The target was the TrfB transcriptional repressor protein domain-containing protein from Acidovorax.

Target sequence: MTQGEFVPVSIPEFEALQHLLQRTLSADRIAAARMVMVDGNSYQEAADKFAVTRQAVWKTVQRMRETLQVYKEACVIEEAAIERTLPRGWRRATITAPAAIVERSLAEAQAAHQARLHQVAEAGAALLATSSLRRRSTDWQ

Starting nanobody, numbered sequentially along the chain: QLQLVESGGGLVQAGGSMRLSCAASRNLDYIPMGWHRQAPGKQRELVAKIDWHGTDYADSVKGRFTISRDNTKNTVYLQMNSLKVEDTAVYYCAAYFIITNGLYWGQGTQVTVSS

This is the structural model for those sequences.
């Protein structure tokens, strides 16, 4: 019986963890960790199936969960930083919806982003022209 | 800009039950979360913690309190049963970050247990 409440890792999340750690962990240890983290089997069941010790499975699971935690923390930090740079009235989100809705939403978002880029570029060009005129005027002293 | 907002506190009779909620402004999947409390004139103490290892509780609340999380709502709960006057405190939600070596705190919610 595993200690505490089981919190499964999704299949996509486990596959990402496997890619991150496959150079440092054996295939058998990764497969045993999958039994625990995705399927909810005991450490002993996984150890028996892959002929590794229960302690080795436990250590592998700990490393994988800590790696996942650090990854998620980094995502939170990055999201917060990005949100601080967003223009007024802009939000960033991830959606799951029918493909046609997602495609329409992405197209509308991309158009708004391109329009924003054009506005910024035009404002910057105007500012440089104004600053050049002011700078030349003051440089004649 | 991570925000933690506690709710669900209030007045309850001894022996009663109450559930606290902590809503996070961001997805905190796999990040350890916990509840702490501070009674008047006392130091803030850990009450319950949940991480990927499982849950852990202060001895004074074991068997009476249950911490849980719903990652689809970015919310952590504290179910408090068999409440005692000694449980009266401000309850704070916390998130534990390894990268920043720091805690993120909510503003707290008052729980008052009357005899």
């Amino acid at each position: 019986m595993t200690q505490g409440e089981f919190v499964p890792v999704s299949i996509p999340e486990f596959e990402a963890l496997q890619h991150l750690l496959q150079r440092t962990l054996s295939a058998d240890r990764i497969a045993a960790a999958r039994m625990v983290m995705v399927d909810g089997n005991s450490y002993q069941e996984a150890a028996d199936k892959f002929a590794v010790t229960r302690q080795a499975v436990w250590k592998t699971v700990q490393r994988m969960r800590e790696t996942l935690q650090v990854y998620k923390e980094a995502c939170v930090i990055e999201e917060a930083a990005i949100e601080r740079t967003l223009p007024r009235g802009w939000r960033r989100a991830t959606i799951t919806a029918p493909a046609a809705i997602v495609e329409r939403s992405l197209a509308e978002a991309q158009a708004a982003h391109q329009a924003r880029l054009h506005q910024v570029a035009e404002a910057g060009a105007a500012l440089l022209a104004t600053s050049s005129l002011r700078r030349r005027s003051t440089d004649w002293q | 800009q991570l925000q933690l907002v506690e709710s669900g506190g209030g007045l309850v009779q001894a022996g009663g039950s109450m559930r606290l909620s902590c809503a996070a402004s961001r997805n905190l999947d796999y990040i350890p979360m916990g509840w702490h409390r501070q009674a008047p004139g006392k130091q803030r103490e850990l009450v319950a913690k949940i991480d990927w290892h499982g849950t852990d509780y202060a001895d004074s609340v074991k068997g009476r309190f249950t911490i849980s999380r719903d990652n689809t709502k970015n919310t952590v709960y504290l179910q408090m049963n068999s409440l005692k006057v000694e449980d009266t405190a401000v309850y704070y939600c916390a998130a534990y970050f390894i990268i920043t070596n720091g805690l993120y705190w909510g503003q707290g919610t008052q729980v008052t247990v009357s005899s």

All structures and effects on binding described here were predicted by computation, not measured.

## Trial 1: Thr55Leu

The CDR2 mutation Thr55Leu was predicted to improve binding, and this variant became the parent sequence. Both side chains only grazed target Gly4, so local contacts did not explain the gain. Elsewhere, binder Trp52 gained packing against target Leu68 and binder Gln1 formed a hydrogen bond with target Arg84, while binder Arg26 lost contact with target Ala80.

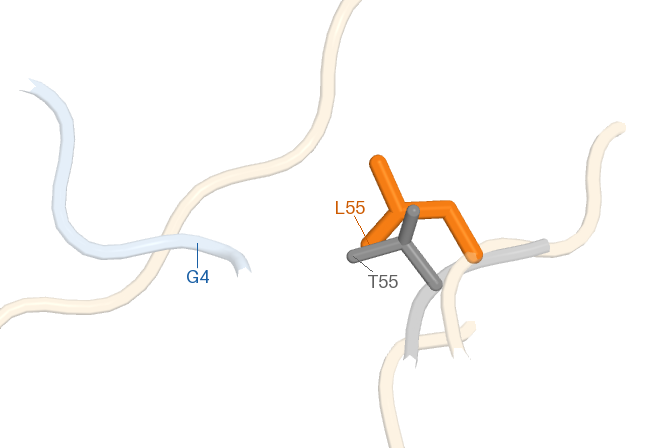
Thr55Leu beside target Gly4, with the old side chain in gray, the new one in orange and the target residue in blue. In every panel, a dashed line is a polar contact in that particular model; the text goes by what most predictions agree on, which may be fewer bonds.

## Trial 2: Tyr30Leu

With Tyr30Leu in CDR1, the nanobody was predicted to bind worse, so tyrosine stayed. Tyr30 had hydrogen-bonded to target Glu13 and rested against Glu13, Leu68 and Lys72. The leucine could not be placed reliably, but it probably suffered from lacking both the hydroxyl and the broad ring.

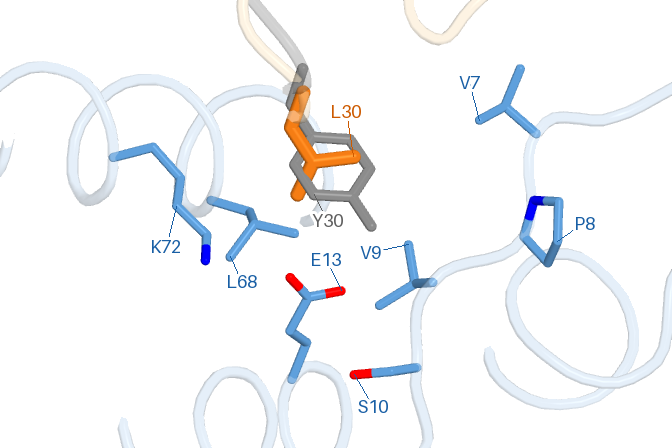
Tyr30Leu among target residues including Val9, Glu13, Leu68 and Lys72.

## Trial 3: Ile98Tyr

Ile98Tyr, in CDR3, made predicted binding far worse and was dropped. Ile98 had lain against target Gln69 and Val70, with a backbone hydrogen bond to target Glu73. The variant's structure was uncertain, but a long, rigid ring may have fitted this helical surface less well than a compact, branched side chain.

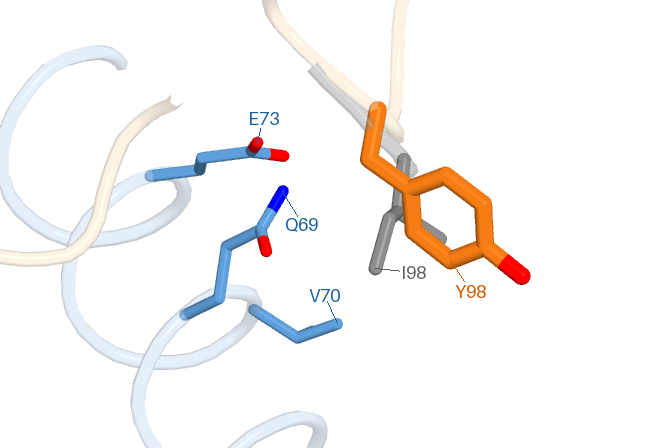
Ile98Tyr with target Gln69, Val70 and Glu73.

## Trial 4: Leu55Ala

The CDR2 variant Leu55Ala was predicted to bind far worse, and leucine was kept. Its marginal contact with target Gly4 did not account for so large a loss, and the alanine variant gave no dependable structure. Since leucine also outperformed threonine, hydrophobic bulk here may have supported the shape of the loop.

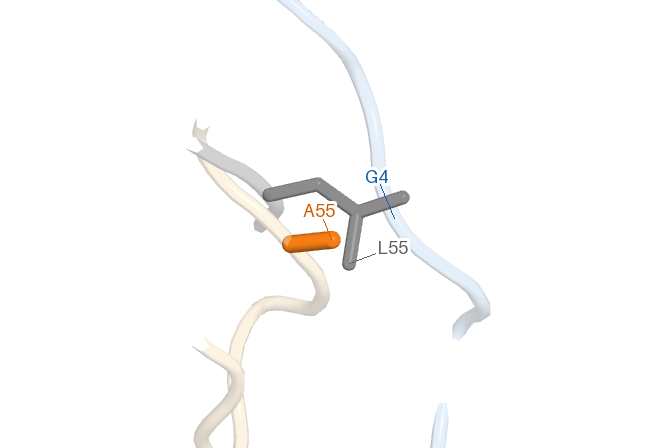
Leu55Ala next to target Gly4.

## Trial 5: Ile98His

Predicted binding was worse with Ile98His, which left the parent sequence unchanged. Where the histidine would sit in the complex was unclear. Its flat, polar ring was probably a poor substitute for the aliphatic surface that isoleucine presented to target Gln69 and Val70.

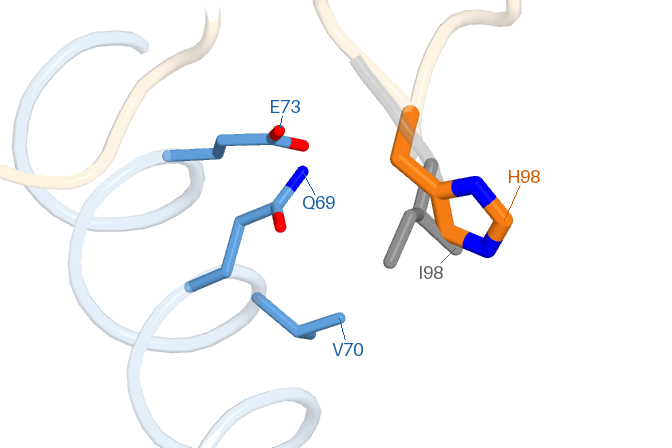
Ile98His alongside target Gln69, Val70 and Glu73.

## Trial 6: Trp52Tyr

Trp52Tyr, in CDR2, was predicted to bind worse and was not retained. In the parent sequence, Trp52 spanned target Val9, in a loop, and the helical residues Arg65 and Leu68. No trustworthy placement emerged for tyrosine, whose smaller ring may have been unable to reach both parts of the site.

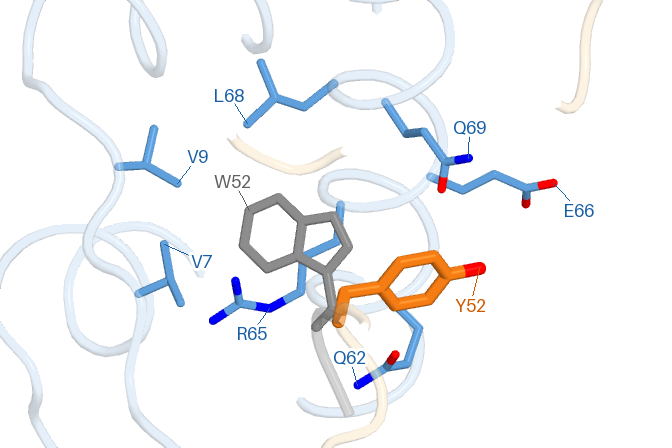
Trp52Tyr with nearby target residues including Val9, Arg65 and Leu68.

## Trial 7: Trp52Gln

The mutation Trp52Gln gave far worse predicted binding, so tryptophan remained. Glutamine can form hydrogen bonds, but it offers little nonpolar surface to target Val9 and Leu68 and no ring to lay against Arg65. Although its position was unresolved, the order of tryptophan, then tyrosine, then glutamine suggested that a large aromatic face mattered.

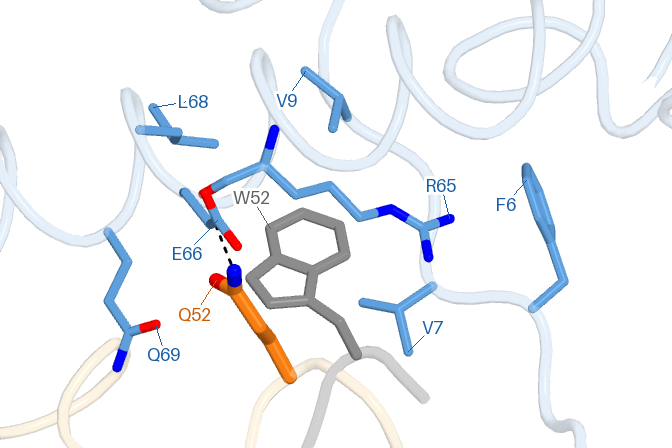
Trp52Gln among target residues including Phe6, Val9, Arg65 and Leu68.

## Trial 8: Ile31Tyr

A nanobody carrying Ile31Tyr in CDR1 was predicted to bind far worse and was set aside. Ile31 had nestled against target Lys72 and Glu73, charged residues whose side chains also have hydrocarbon stems. Tyrosine may have been too bulky there, though the model was too uncertain to show a clash.

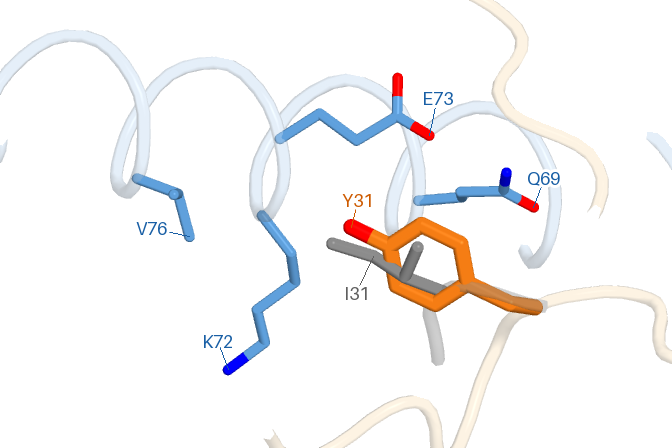
Ile31Tyr with target Gln69, Lys72, Glu73 and Val76.

## Trial 9: Ile31Thr

Ile31Thr was predicted to bind worse than the parent sequence and was not adopted. Threonine branches as isoleucine does, but it is smaller and more polar. With no reliable structure to inspect, poorer packing against target Lys72 and Glu73 was a plausible explanation only.

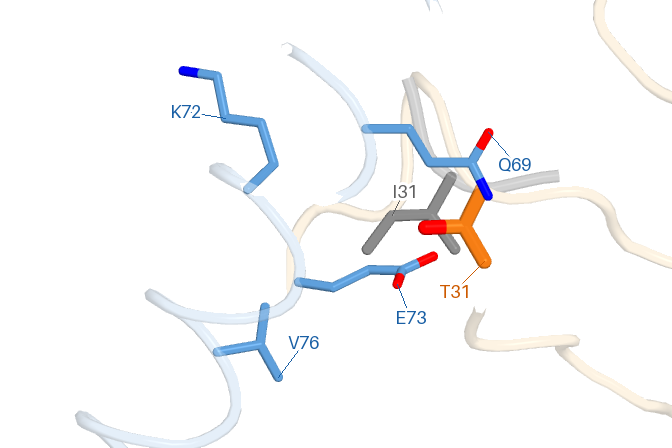
Ile31Thr beside target Gln69, Lys72, Glu73 and Val76.

## Trial 10: Leu55Phe

Leu55Phe left predicted binding essentially unchanged, and leucine stayed. The ring packed against target Gln3 and Gly4, whereas leucine had only brushed Gly4. Binder Arg26 regained contact with target Ala80, and binder Gln1 lost its hydrogen bond to target Arg84. Either large hydrophobic residue seemed to serve, and the extra local contact brought no net benefit.

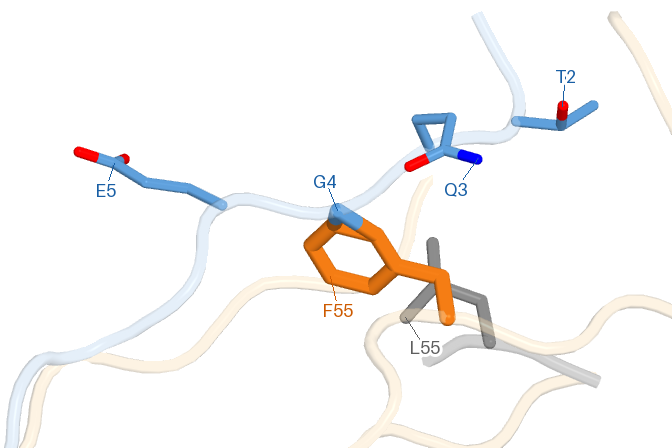
Leu55Phe with target Thr2, Gln3, Gly4 and Glu5.

## Trial 11: Arg26Ser

With Arg26Ser in CDR1, the nanobody was predicted to bind better, and the mutation joined Leu55 in the parent sequence. Arginine had leaned on target Glu79 and formed a salt bridge with Glu83. Serine instead hydrogen-bonded to Glu79 and sat against target Val76. Binder Ile50 also gained contact with target Glu5, while the bond from binder Gln1 to target Arg84 disappeared. An exposed salt bridge often contributes little, so a short side chain with less flexibility to lose may have suited this helix better.

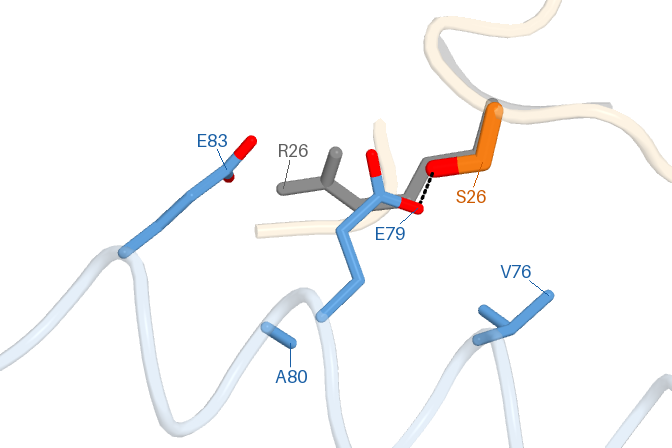
Arg26Ser with target Val76, Glu79, Ala80 and Glu83.

## Trial 12: Ile31Arg

Predicted binding became far worse with Ile31Arg, and isoleucine was retained. Arginine could in principle pair with target Glu73, but it would also bring a long, positive side chain near target Lys72. Its placement remained uncertain. Together with tyrosine and threonine, it pointed to a need for moderate size and nonpolar character.

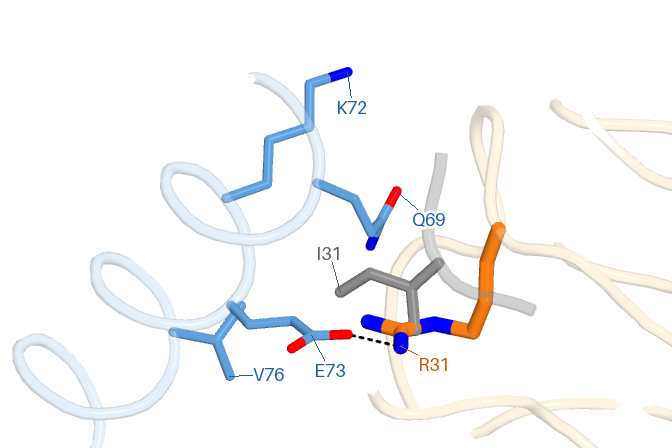
Ile31Arg alongside target Gln69, Lys72, Glu73 and Val76.

## Trial 13: Ile98Phe

The Ile98Phe variant was predicted to bind worse and was discarded. Phenylalanine preserved the backbone hydrogen bond to target Glu73 but lost the packing against Gln69 and Val70. Binder Ile50 also lost contact with target Glu5. Because even a nonpolar ring fell short, isoleucine's shape probably mattered as well as its hydrophobicity.

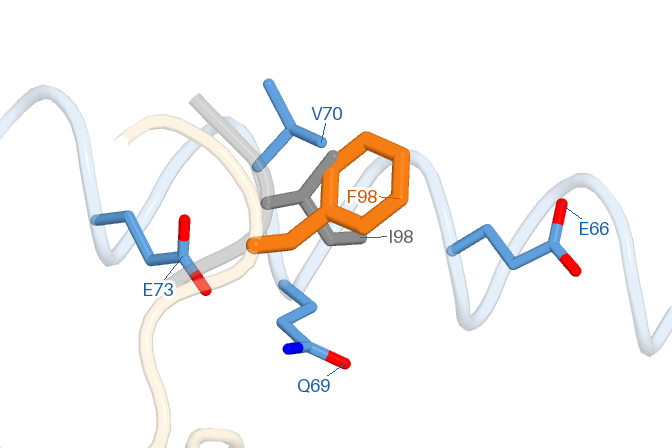
Ile98Phe with target Glu66, Gln69, Val70 and Glu73.

## Trial 14: Phe97Asp

Phe97Asp, in CDR3, was predicted to bind far worse, so phenylalanine remained. Its ring had covered target Glu73, Val76 and Ile77. The variant could not be modelled with confidence, but aspartate would be expected to give up that hydrophobic contact and bring a negative charge close to Glu73.

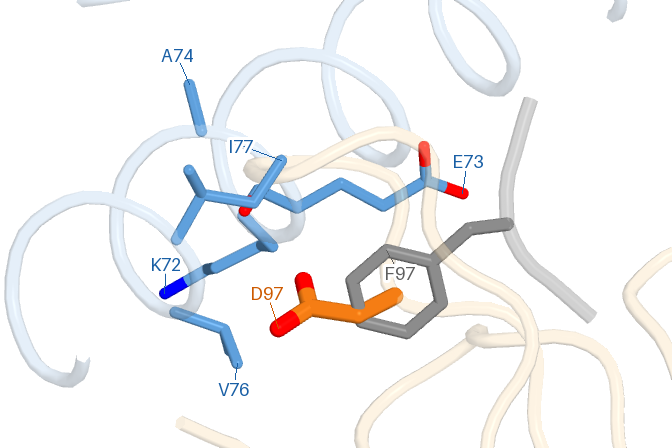
Phe97Asp laid onto the parent's pose, with target Lys72, Glu73, Ala74, Val76 and Ile77.

## Trial 15: Gly54Tyr

The CDR2 variant Gly54Tyr was predicted to bind far better and became the parent sequence. Glycine had scarcely reached target Thr2 and Gln3, whereas tyrosine packed against Met1, Gln3 and Arg65. Binder Asp51 gained a salt bridge with target Arg65, and binder Trp52 gained contact with target Met37 and a hydrogen bond to the backbone of target Val7. Trp52 gave up a hydrogen bond to target Gln69, and binder Ile50 lost contact with target Glu5. The ring probably helped by bridging the target's N-terminus and the helix bearing Arg65, letting neighbouring CDR2 residues settle differently.

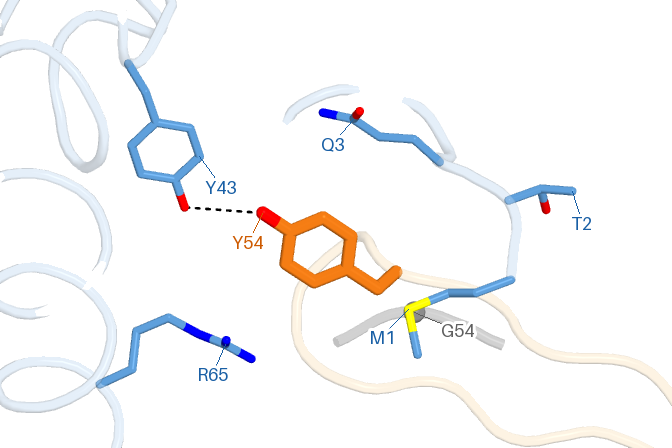
Gly54Tyr with target Met1, Thr2, Gln3, Tyr43 and Arg65.

## Trial 16: Tyr54Ser

Tyr54Ser made predicted binding worse, and tyrosine was kept. Serine only skimmed target Thr2 and Gly4. The salt bridge from binder Asp51 to target Arg65 vanished, and binder Trp52 left target Val7 and Met37 for Val9 and Leu68. Binder Gln1 recovered its hydrogen bond to target Arg84, evidently without compensating. These reversals supported the idea that the ring helped organize the surrounding contacts.

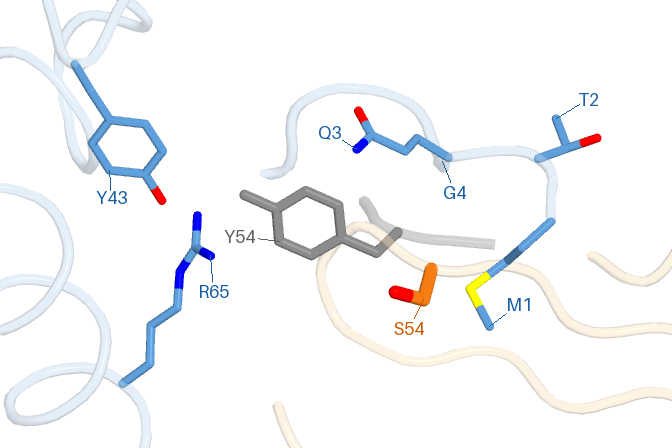
Tyr54Ser beside target Met1, Thr2, Gln3, Gly4, Tyr43 and Arg65.

## The best design and what the predictions favored

The best design combined Arg26Ser, Gly54Tyr and Thr55Leu. It was predicted to bind far better than the starting nanobody, with moderate confidence in the modelled interface.

Final sequence: QLQLVESGGGLVQAGGSMRLSCAASSNLDYIPMGWHRQAPGKQRELVAKIDWHYLDYADSVKGRFTISRDNTKNTVYLQMNSLKVEDTAVYYCAAYFIITNGLYWGQGTQVTVSS

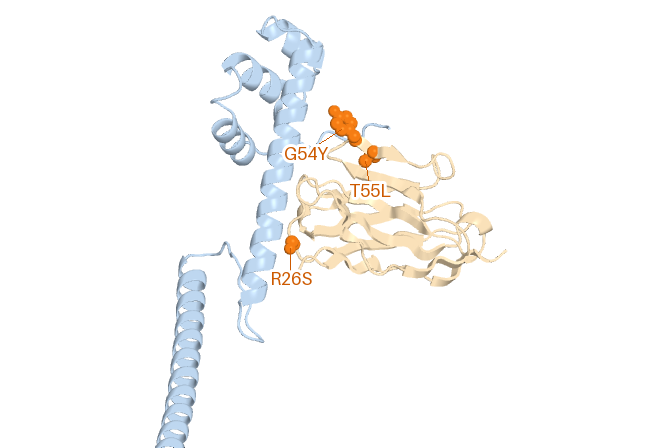
The whole final complex, with the target in pale blue, the binder in pale orange and the side chains that differ from the start as orange spheres.

Along the target's helical stretch from Gln69 to Ile77, the predictions favored hydrophobic binder residues. Isoleucine was best at positions 31 and 98, and phenylalanine far surpassed aspartate at 97. Binder Ile99 also packed here and, like Ile98, made a backbone hydrogen bond to target Glu73, but it was never varied. On the flanks, hydroxyl groups met target glutamates: binder Tyr30 paired with Glu13, and the small Ser26 with Glu79.

Near the target's N-terminus and Arg65, the predictions favored a bulky CDR2, with tryptophan at 52, tyrosine at 54, and leucine or phenylalanine at 55. They argued against smaller side chains at those positions, leucine at 30, arginine at 26, bulky or polar residues at 31, a negative charge at 97 and aromatic rings at 98.